# Shaping a minibinder for the ATP synthase delta subunit

The target is the delta subunit of the mitochondrial ATP synthase F(1) complex from Dictyostelia. The site spans several beta strands, their loops and a nearby helix.

Target sequence: MIRSIIKSSNNLLKSNVAINSNKRFFATEASATSDLLTFSLLSPHQTIYKDKKAQLVTLPGAKGIFGVAKNHVPRIAELKPGVIQINHENGDLEKFFISGGFAFVNPDASCYINTIEAVPIDQLDAEEVKNGLARYTQLYNDAQEENAKAVALIGLETYQQMAFACGVSA

Starting binder, 85 residues: GKFKLTLKVPPLDDEEDPRYIFSFVSKDKIKVIQVDKDGNPLEPSLEIEAPLTKEMIYKLYLMAEEYLGEEKGEEFLKELKKIAQ

Here is the predicted structure of the unmutated complex.
Amino acid sequence: MIRSIIKSSNNLLKSNVAINSNKRFFATEASATSDLLTFSLLSPHQTIYKDKKAQLVTLPGAKGIFGVAKNHVPRIAELKPGVIQINHENGDLEKFFISGGFAFVNPDASCYINTIEAVPIDQLDAEEVKNGLARYTQLYNDAQEENAKAVALIGLETYQQMAFACGVSA
Amino acid sequence: GKFKLTLKVPPLDDEEDPRYIFSFVSKDKIKVIQVDKDGNPLEPSLEIEAPLTKEMIYKLYLMAEEYLGEEKGEEFLKELKKIAQ
Repeated sequence: MIRSIIKSSNNLLKSNVAINSNKRFFATEASATSDLLTFSLLSPHQTIYKDKKAQLVTLPGAKGIFGVAKNHVPRIAELKPGVIQINHENGDLEKFFISGGFAFVNPDASCYINTIEAVPIDQLDAEEVKNGLARYTQLYNDAQEENAKAVALIGLETYQQMAFACGVSA
Repeated sequence: GKFKLTLKVPPLDDEEDPRYIFSFVSKDKIKVIQVDKDGNPLEPSLEIEAPLTKEMIYKLYLMAEEYLGEEKGEEFLKELKKIAQ
């Protein structure tokens, strides 16, 4: 009785899925249930997400903002300071500010996002952002050695993007 | 010598997780390649070359230091200085 109910349901799904599950027709099944990316969001001291399903992840690429979905071509991308947007499996929208990093879009529809720093947007403190802007402006102005000045400039640009993300006038 | 920065998904140390090697190609270029735990390219292989800009240098330094520790960050700067000559 239970086996017959399961068999009836499985026969319908099996004829649609099992025949075509490992080929192009599996993409049709994925379209019906959702085109989900598997992504991981990482920082040096914390795994924020591991193998999480998402509809889309939007990333601040060095060459422009780009979105990653399940069928995105494999890519290694440099990330600049900016906002990551996650459209979660359930449709919830989540945003993080990142100070940069790399995105690795793998051939198997997985994506690794290795950040240097990542903070939920709603945890940004406007006064701390203003203080960081002032500190990095001074470091940039005081830097004598070319590499130190470049590092200070990167920090300054990071705080400028952070201010933009949280609505602080720089 | 070649500088190698291997990233994997910490703290999730799965042997099947891919790794990414960053190597200096020249003073102006860096290569990134996806490899397995033994350093062999995966199938299918994923690799790119990118400009070795000051921004890239800073990001790689911070990634080396923050993910792999202060000594690795210092090693990165030493190797960078050698290729900048």

All structures here are computer models, and every effect on binding is predicted from them rather than measured. Each mutant is made from, and compared with, the best design so far, called the parent. Residues belong to the binder unless marked as the target's.

## The binder's first helix and neighboring sheet

D17 forms a salt bridge with target K50 from a loop, and helix residue L60 rests on target F102. Is D17E+L60F one to keep, to cut, or neither?

Cut; predicted binding worsens. The binder shifts and E17 has no stable partner, while F60 still meets target F102. Preserving a charge need not preserve a salt bridge, though either mutation could be responsible.

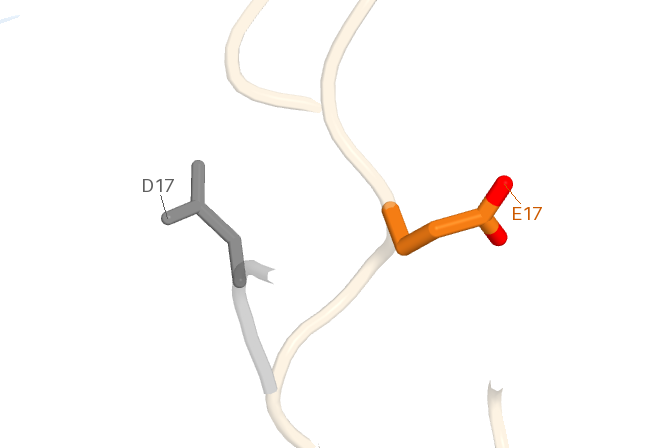
D17E, with the old binder laid onto the new pose, the old side chain gray and the new one orange; target residues, blue in close-ups, are too distant to appear. Only one of the repeated predictions is pictured each time, with dashes for its possible hydrogen bonds; the text goes by what most predictions agree on, which may be fewer bonds.

In the first helix, E55 touches target I154 near the like-charged target E157, and E66 touches target P44. Does E55Y+E66V bind more tightly than the parent?

No, modelled binding is weaker. Y55 hydrogen-bonds to target E157, V66 adds target I6, and both keep their old packing. These contacts leave the decline unexplained.

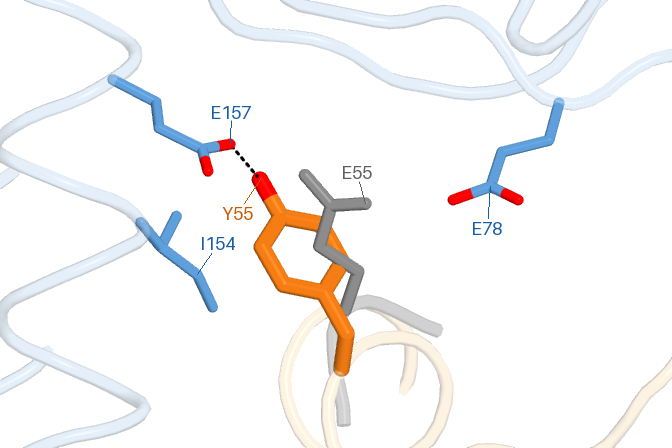
E55Y with target E78, I154 and E157.

Loop residue L12 lies against target T47 and K50, while strand residue Y20 contacts target F104 and hydrogen-bonds to target N106. What is the expected effect of L12E+Y20M?

It is expected to diminish binding. E12 makes no lasting contact, and M20 touches target F104 and N114 without the hydrogen bond. Either loss may matter.

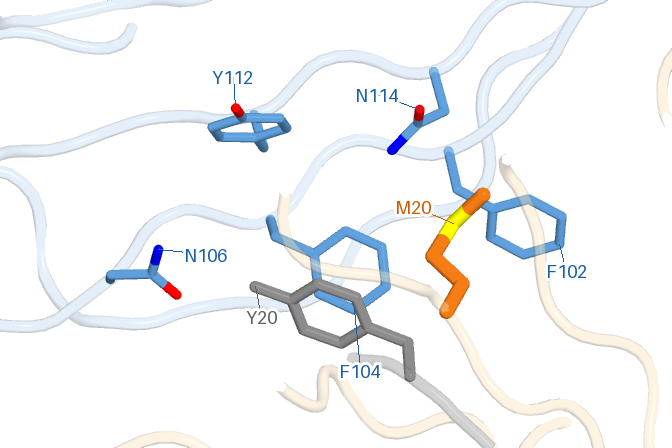
Y20M with target F102, F104, N106, Y112 and N114.

In the sheet, V9 touches target L42 and Q34 hydrogen-bonds to target N106. Will the target be bound less tightly after V9I+Q34T?

Yes, less tightly, the prediction says. I9 meets target N114 instead, and T34 loses steady contact. Threonine is probably too short to replace glutamine's hydrogen bond.

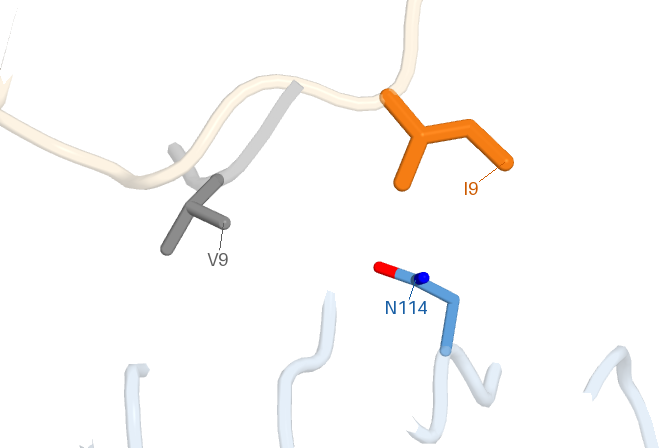
V9I with target N114, the old binder laid onto the new pose.

Y20 engages target F104 and N106, and helix residue M63 sits on target F102. How does Y20T+M63F compare with the parent?

It probably underperforms. F63 spreads across target G101, F102, N114 and I116, but L60 loses target F102, and T20 keeps only target F104. The larger ring may crowd its neighbors, or the missing hydrogen bond may outweigh the added packing.

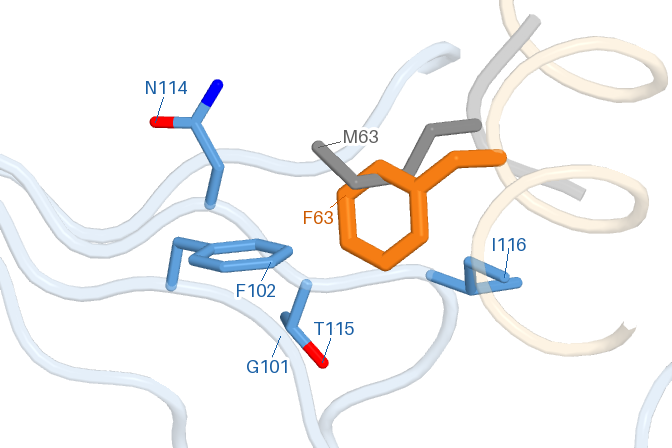
M63F with target G101, F102, N114, T115 and I116.

Strand residue I33 has no stable target partner, while I48, on the next strand, leans on target I76. Does I33V+I48L disrupt association?

No, predicted association improves, and this mutant becomes the parent. V33 grazes target I76 and L48 stays against it. A subtly better hydrophobic fit is possible, but the contacts show no clear cause.

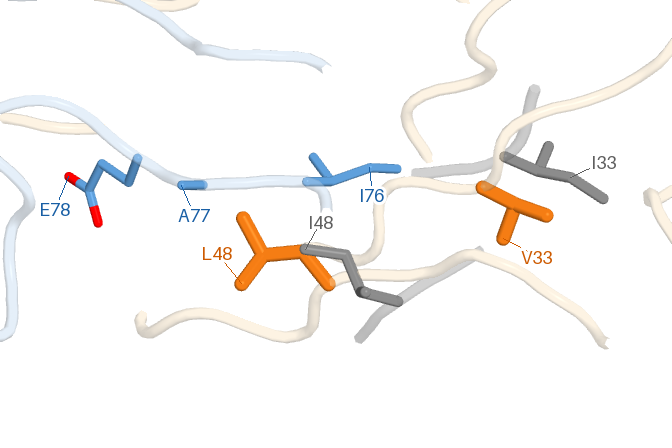
I48L and I33V with target I76, A77 and E78.

## The aromatic face and its surroundings

Strand residue F22 contacts target F102, loop residue E47 brushes target I76, and E66 touches target P44. What is the call on F22Y+E47R+E66Q: keep, cut, or indifferent?

Cut; computed binding is far worse. R47 and Q66 keep the old contacts, but Y22 disengages as the binder shifts, and P18, Y20 and V32 lose packing. That broad loss may explain the drop, though no single mutation can be blamed.

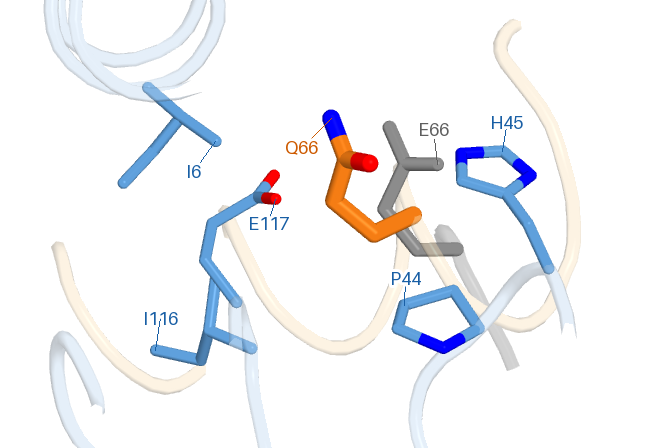
E66Q with target I6, P44, H45, I116 and E117.

In this parent, L12 has no steady contact, while helix residue K54 touches target A150 and forms a salt bridge with target E146. Does L12N+K54T tighten binding?

No, binding is predicted to weaken. N12 stays unengaged and T54 retains only target A150. Losing the salt bridge may be costly in this pose, but its effect is not isolated.

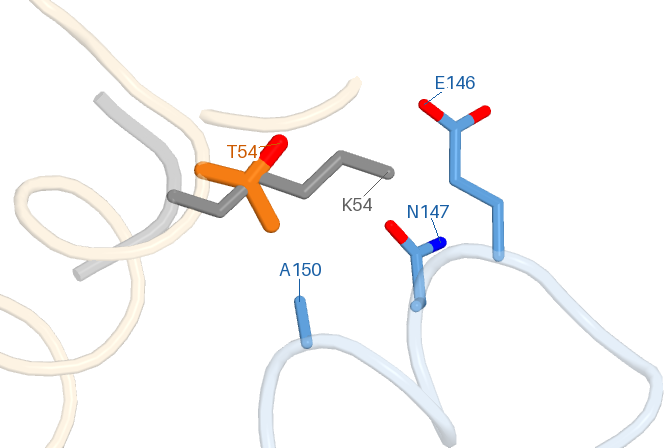
K54T with target E146, N147 and A150.

Loop residue P18 rests on target Y112, and Y20 engages target F104 and N106. What should we expect from P18S+Y20E?

Expect diminished binding. Both positions lose contact, the binder shifts, and Q34 loses its hydrogen bond. A small polar residue and an acid probably suit this aromatic surface less well than the rings they replace.

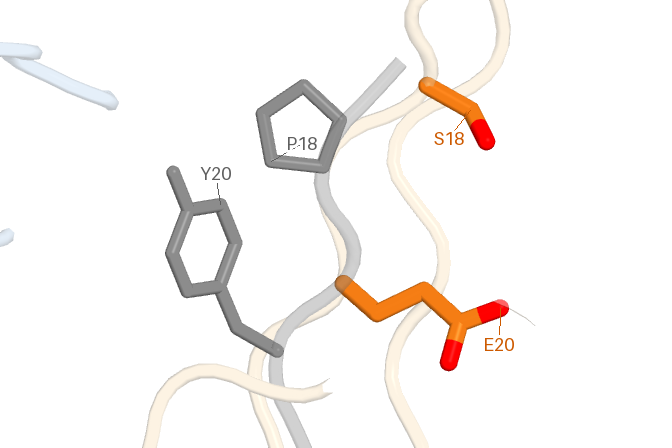
Y20E and P18S, the old binder laid onto the new pose, with no target residue near enough to draw.

Loop residues P11 and L12 lack stable partners, and F22 contacts target F102. Will P11L+L12N+F22K loosen the hold on the target?

No, the modelled hold is far tighter, and this becomes the parent. In a shifted pose, L11 lies against target F104 and Y112, N12 hydrogen-bonds to target Y112, and D13 bonds to target T47 and K50. K22 has no steady contact. The loop's new hydrophobic packing and hydrogen bonds plausibly outweigh packing lost elsewhere, although the credit belongs to the three mutations together.

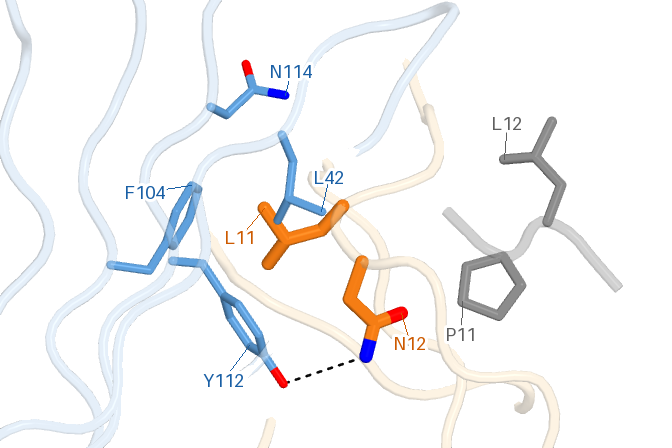
P11L and L12N with target L42, F104, Y112 and N114, the old binder laid onto the new pose.

## Around the target's flanking helix

Strand residue L7 makes no lasting target contact, and K54 now touches only target A150. How does L7F+K54T measure up to the parent?

It is predicted to fall far short. Neither new residue holds the target, E55 leaves target I154, and K59 loses its hydrogen bond to the backbone of target L79. Bulky F7 might disturb the binder's own packing, but its effect cannot be separated from that of T54.

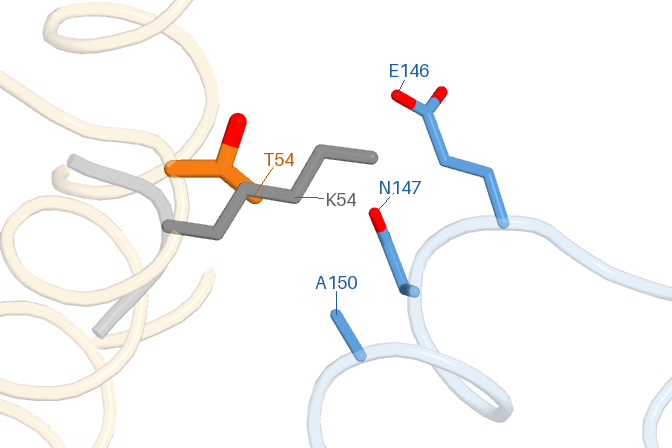
K54T with target E146, N147 and A150.

Loop residue S45 has no stable target partner, and K54 rests on target A150. Does S45G+K54Y disrupt association?

No, computed association improves, making this the parent. Y54 lies against target N147 and A150 and hydrogen-bonds to the former, while E55 gains a salt bridge with target K80. G45 stays unengaged, but nearby L42 and L46 gain packing. Tyrosine's reach, glycine's flexibility or both could help.

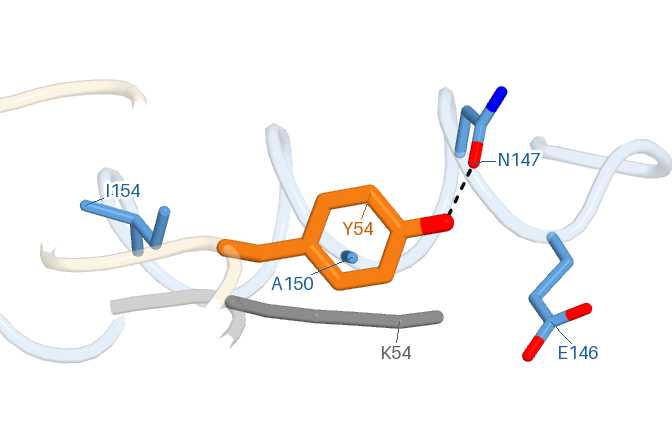
K54Y with target E146, N147, A150 and I154.

Y54 engages target N147 and A150, while E79, in the second helix, has no steady contact. Is Y54T+E79K a keep, a cut, or indifferent?

Indifferent; predicted binding is about flat, and the parent stays. T54 keeps only target A150, K79 remains unengaged, and the E55 salt bridge disappears. Neither that bridge nor tyrosine's hydrogen bond seems essential.

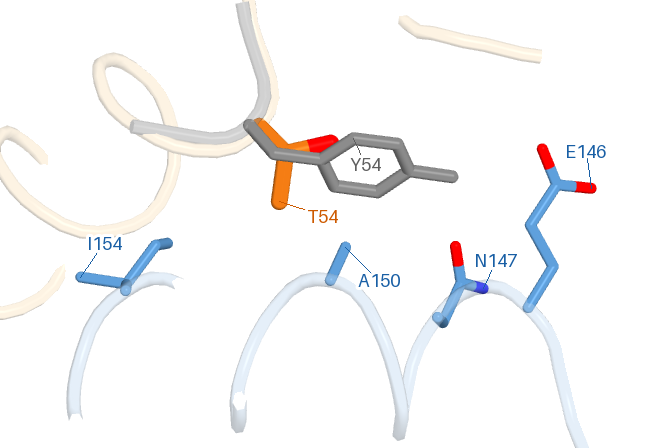
Y54T with target E146, N147, A150 and I154.

Y54 has the same partners, and L62, further along its helix, just grazes target I116. Does Y54T+L62P bind more tightly than the parent?

No, modelled binding is essentially unchanged, so the parent is retained. T54 touches target A150 and P62 grazes target I116. Proline usually strains a helix; a new salt bridge from E65 to target R3 might compensate. Threonine is again tolerated at position 54, which casts suspicion on L7F in the earlier large drop.

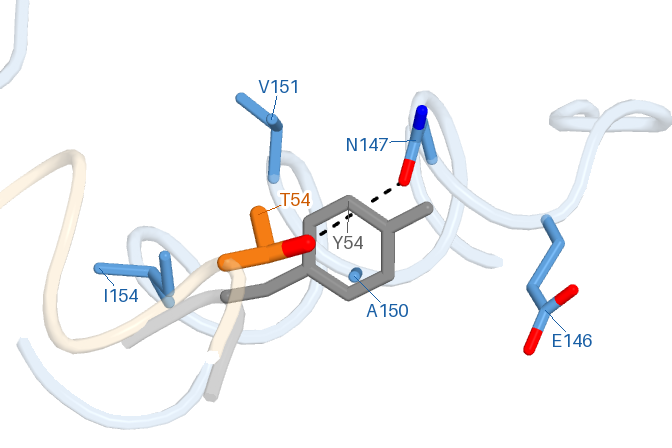
Y54T with target E146, N147, A150, V151 and I154.

Strand residue A50 brushes target E78, and F76, in the second helix, has no stable target partner. What effect is expected from A50M+F76L?

Little or none is expected, and the parent stands. M50 reaches target E78 and F102, while L76 stays unengaged. Lost polar contacts at Y54 and E55 may offset the added packing, or all these changes may count for little.

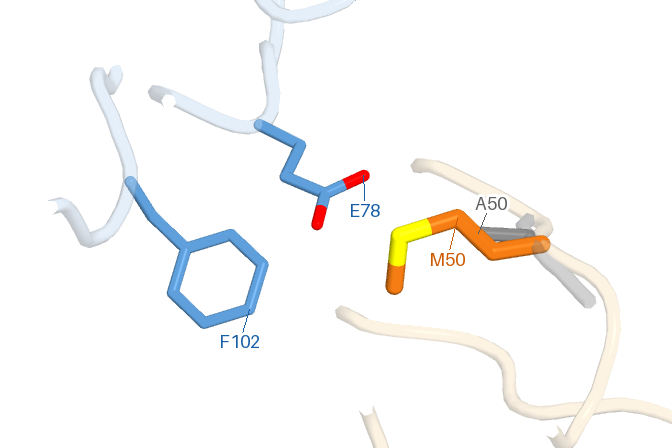
A50M with target E78 and F102.

L11 covers target F104 and Y112, Y54 engages target N147 and A150, and E55 meets target K80 and I154. Will the target be bound less tightly after L11P+Y54P+E55K?

Yes, far less tightly in the prediction. The binder shifts, both prolines only skim the target, and N12 and D13 lose hydrogen bonds, although K55 pairs with target E157. Release of the loop is a likely cause, consistent with the earlier gain involving P11L, but the helix mutations may contribute.

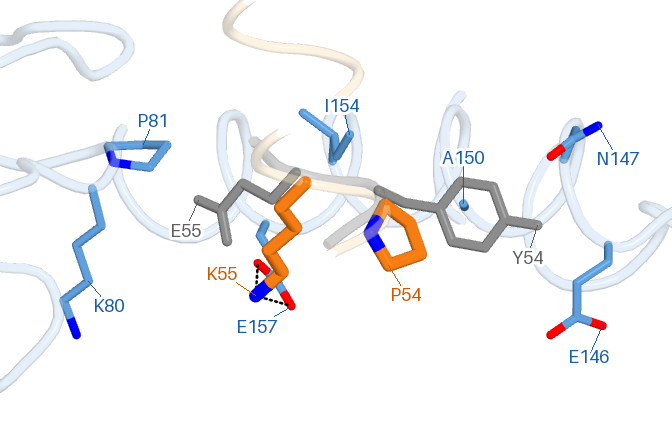
E55K and Y54P with target K80, P81, E146, N147, A150, I154 and E157.

## The whole interface

The best design carries P11L+L12N+F22K+I33V+S45G+I48L+K54Y. It is predicted to bind far better than the starting binder, and its interface is modelled with confidence.

Final sequence: GKFKLTLKVPLNDDEEDPRYIKSFVSKDKIKVVQVDKDGNPLEPGLELEAPLTYEMIYKLYLMAEEYLGEEKGEEFLKELKKIAQ

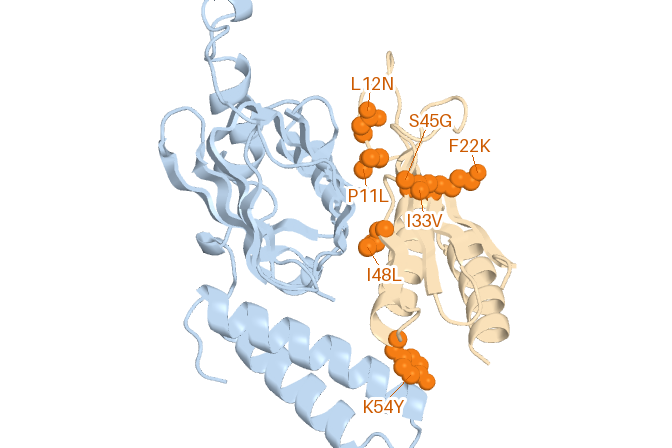
The final complex, with the target pale blue, the binder pale orange and side chains that differ from the start as orange spheres.

The predictions favor hydrophobic cover for the target's aromatic face. L11 and I21 lie on target F104, while V32, L48, M56 and M63 gather around target F102. Polar side chains secure the edges: N12 bonds to target Y112, D13 to target T47, Q34 to target N106 and Y67 to target N114. Complementary charges pair K59 with target E78 and E66 with target R3. Position 54 appears to accept tyrosine or threonine in the final pose.

The warnings are tentative because mutations always come in groups. The predictions disfavor mutants that restore proline at 11, enlarge L7, L60 or M63 to phenylalanine, shorten Q34, or replace Y20, E55 or E66. Added contact alone is not enough; the largest predicted gain comes with a loop that sets a hydrophobic side chain on the aromatic face and hydrogen bonds beside it.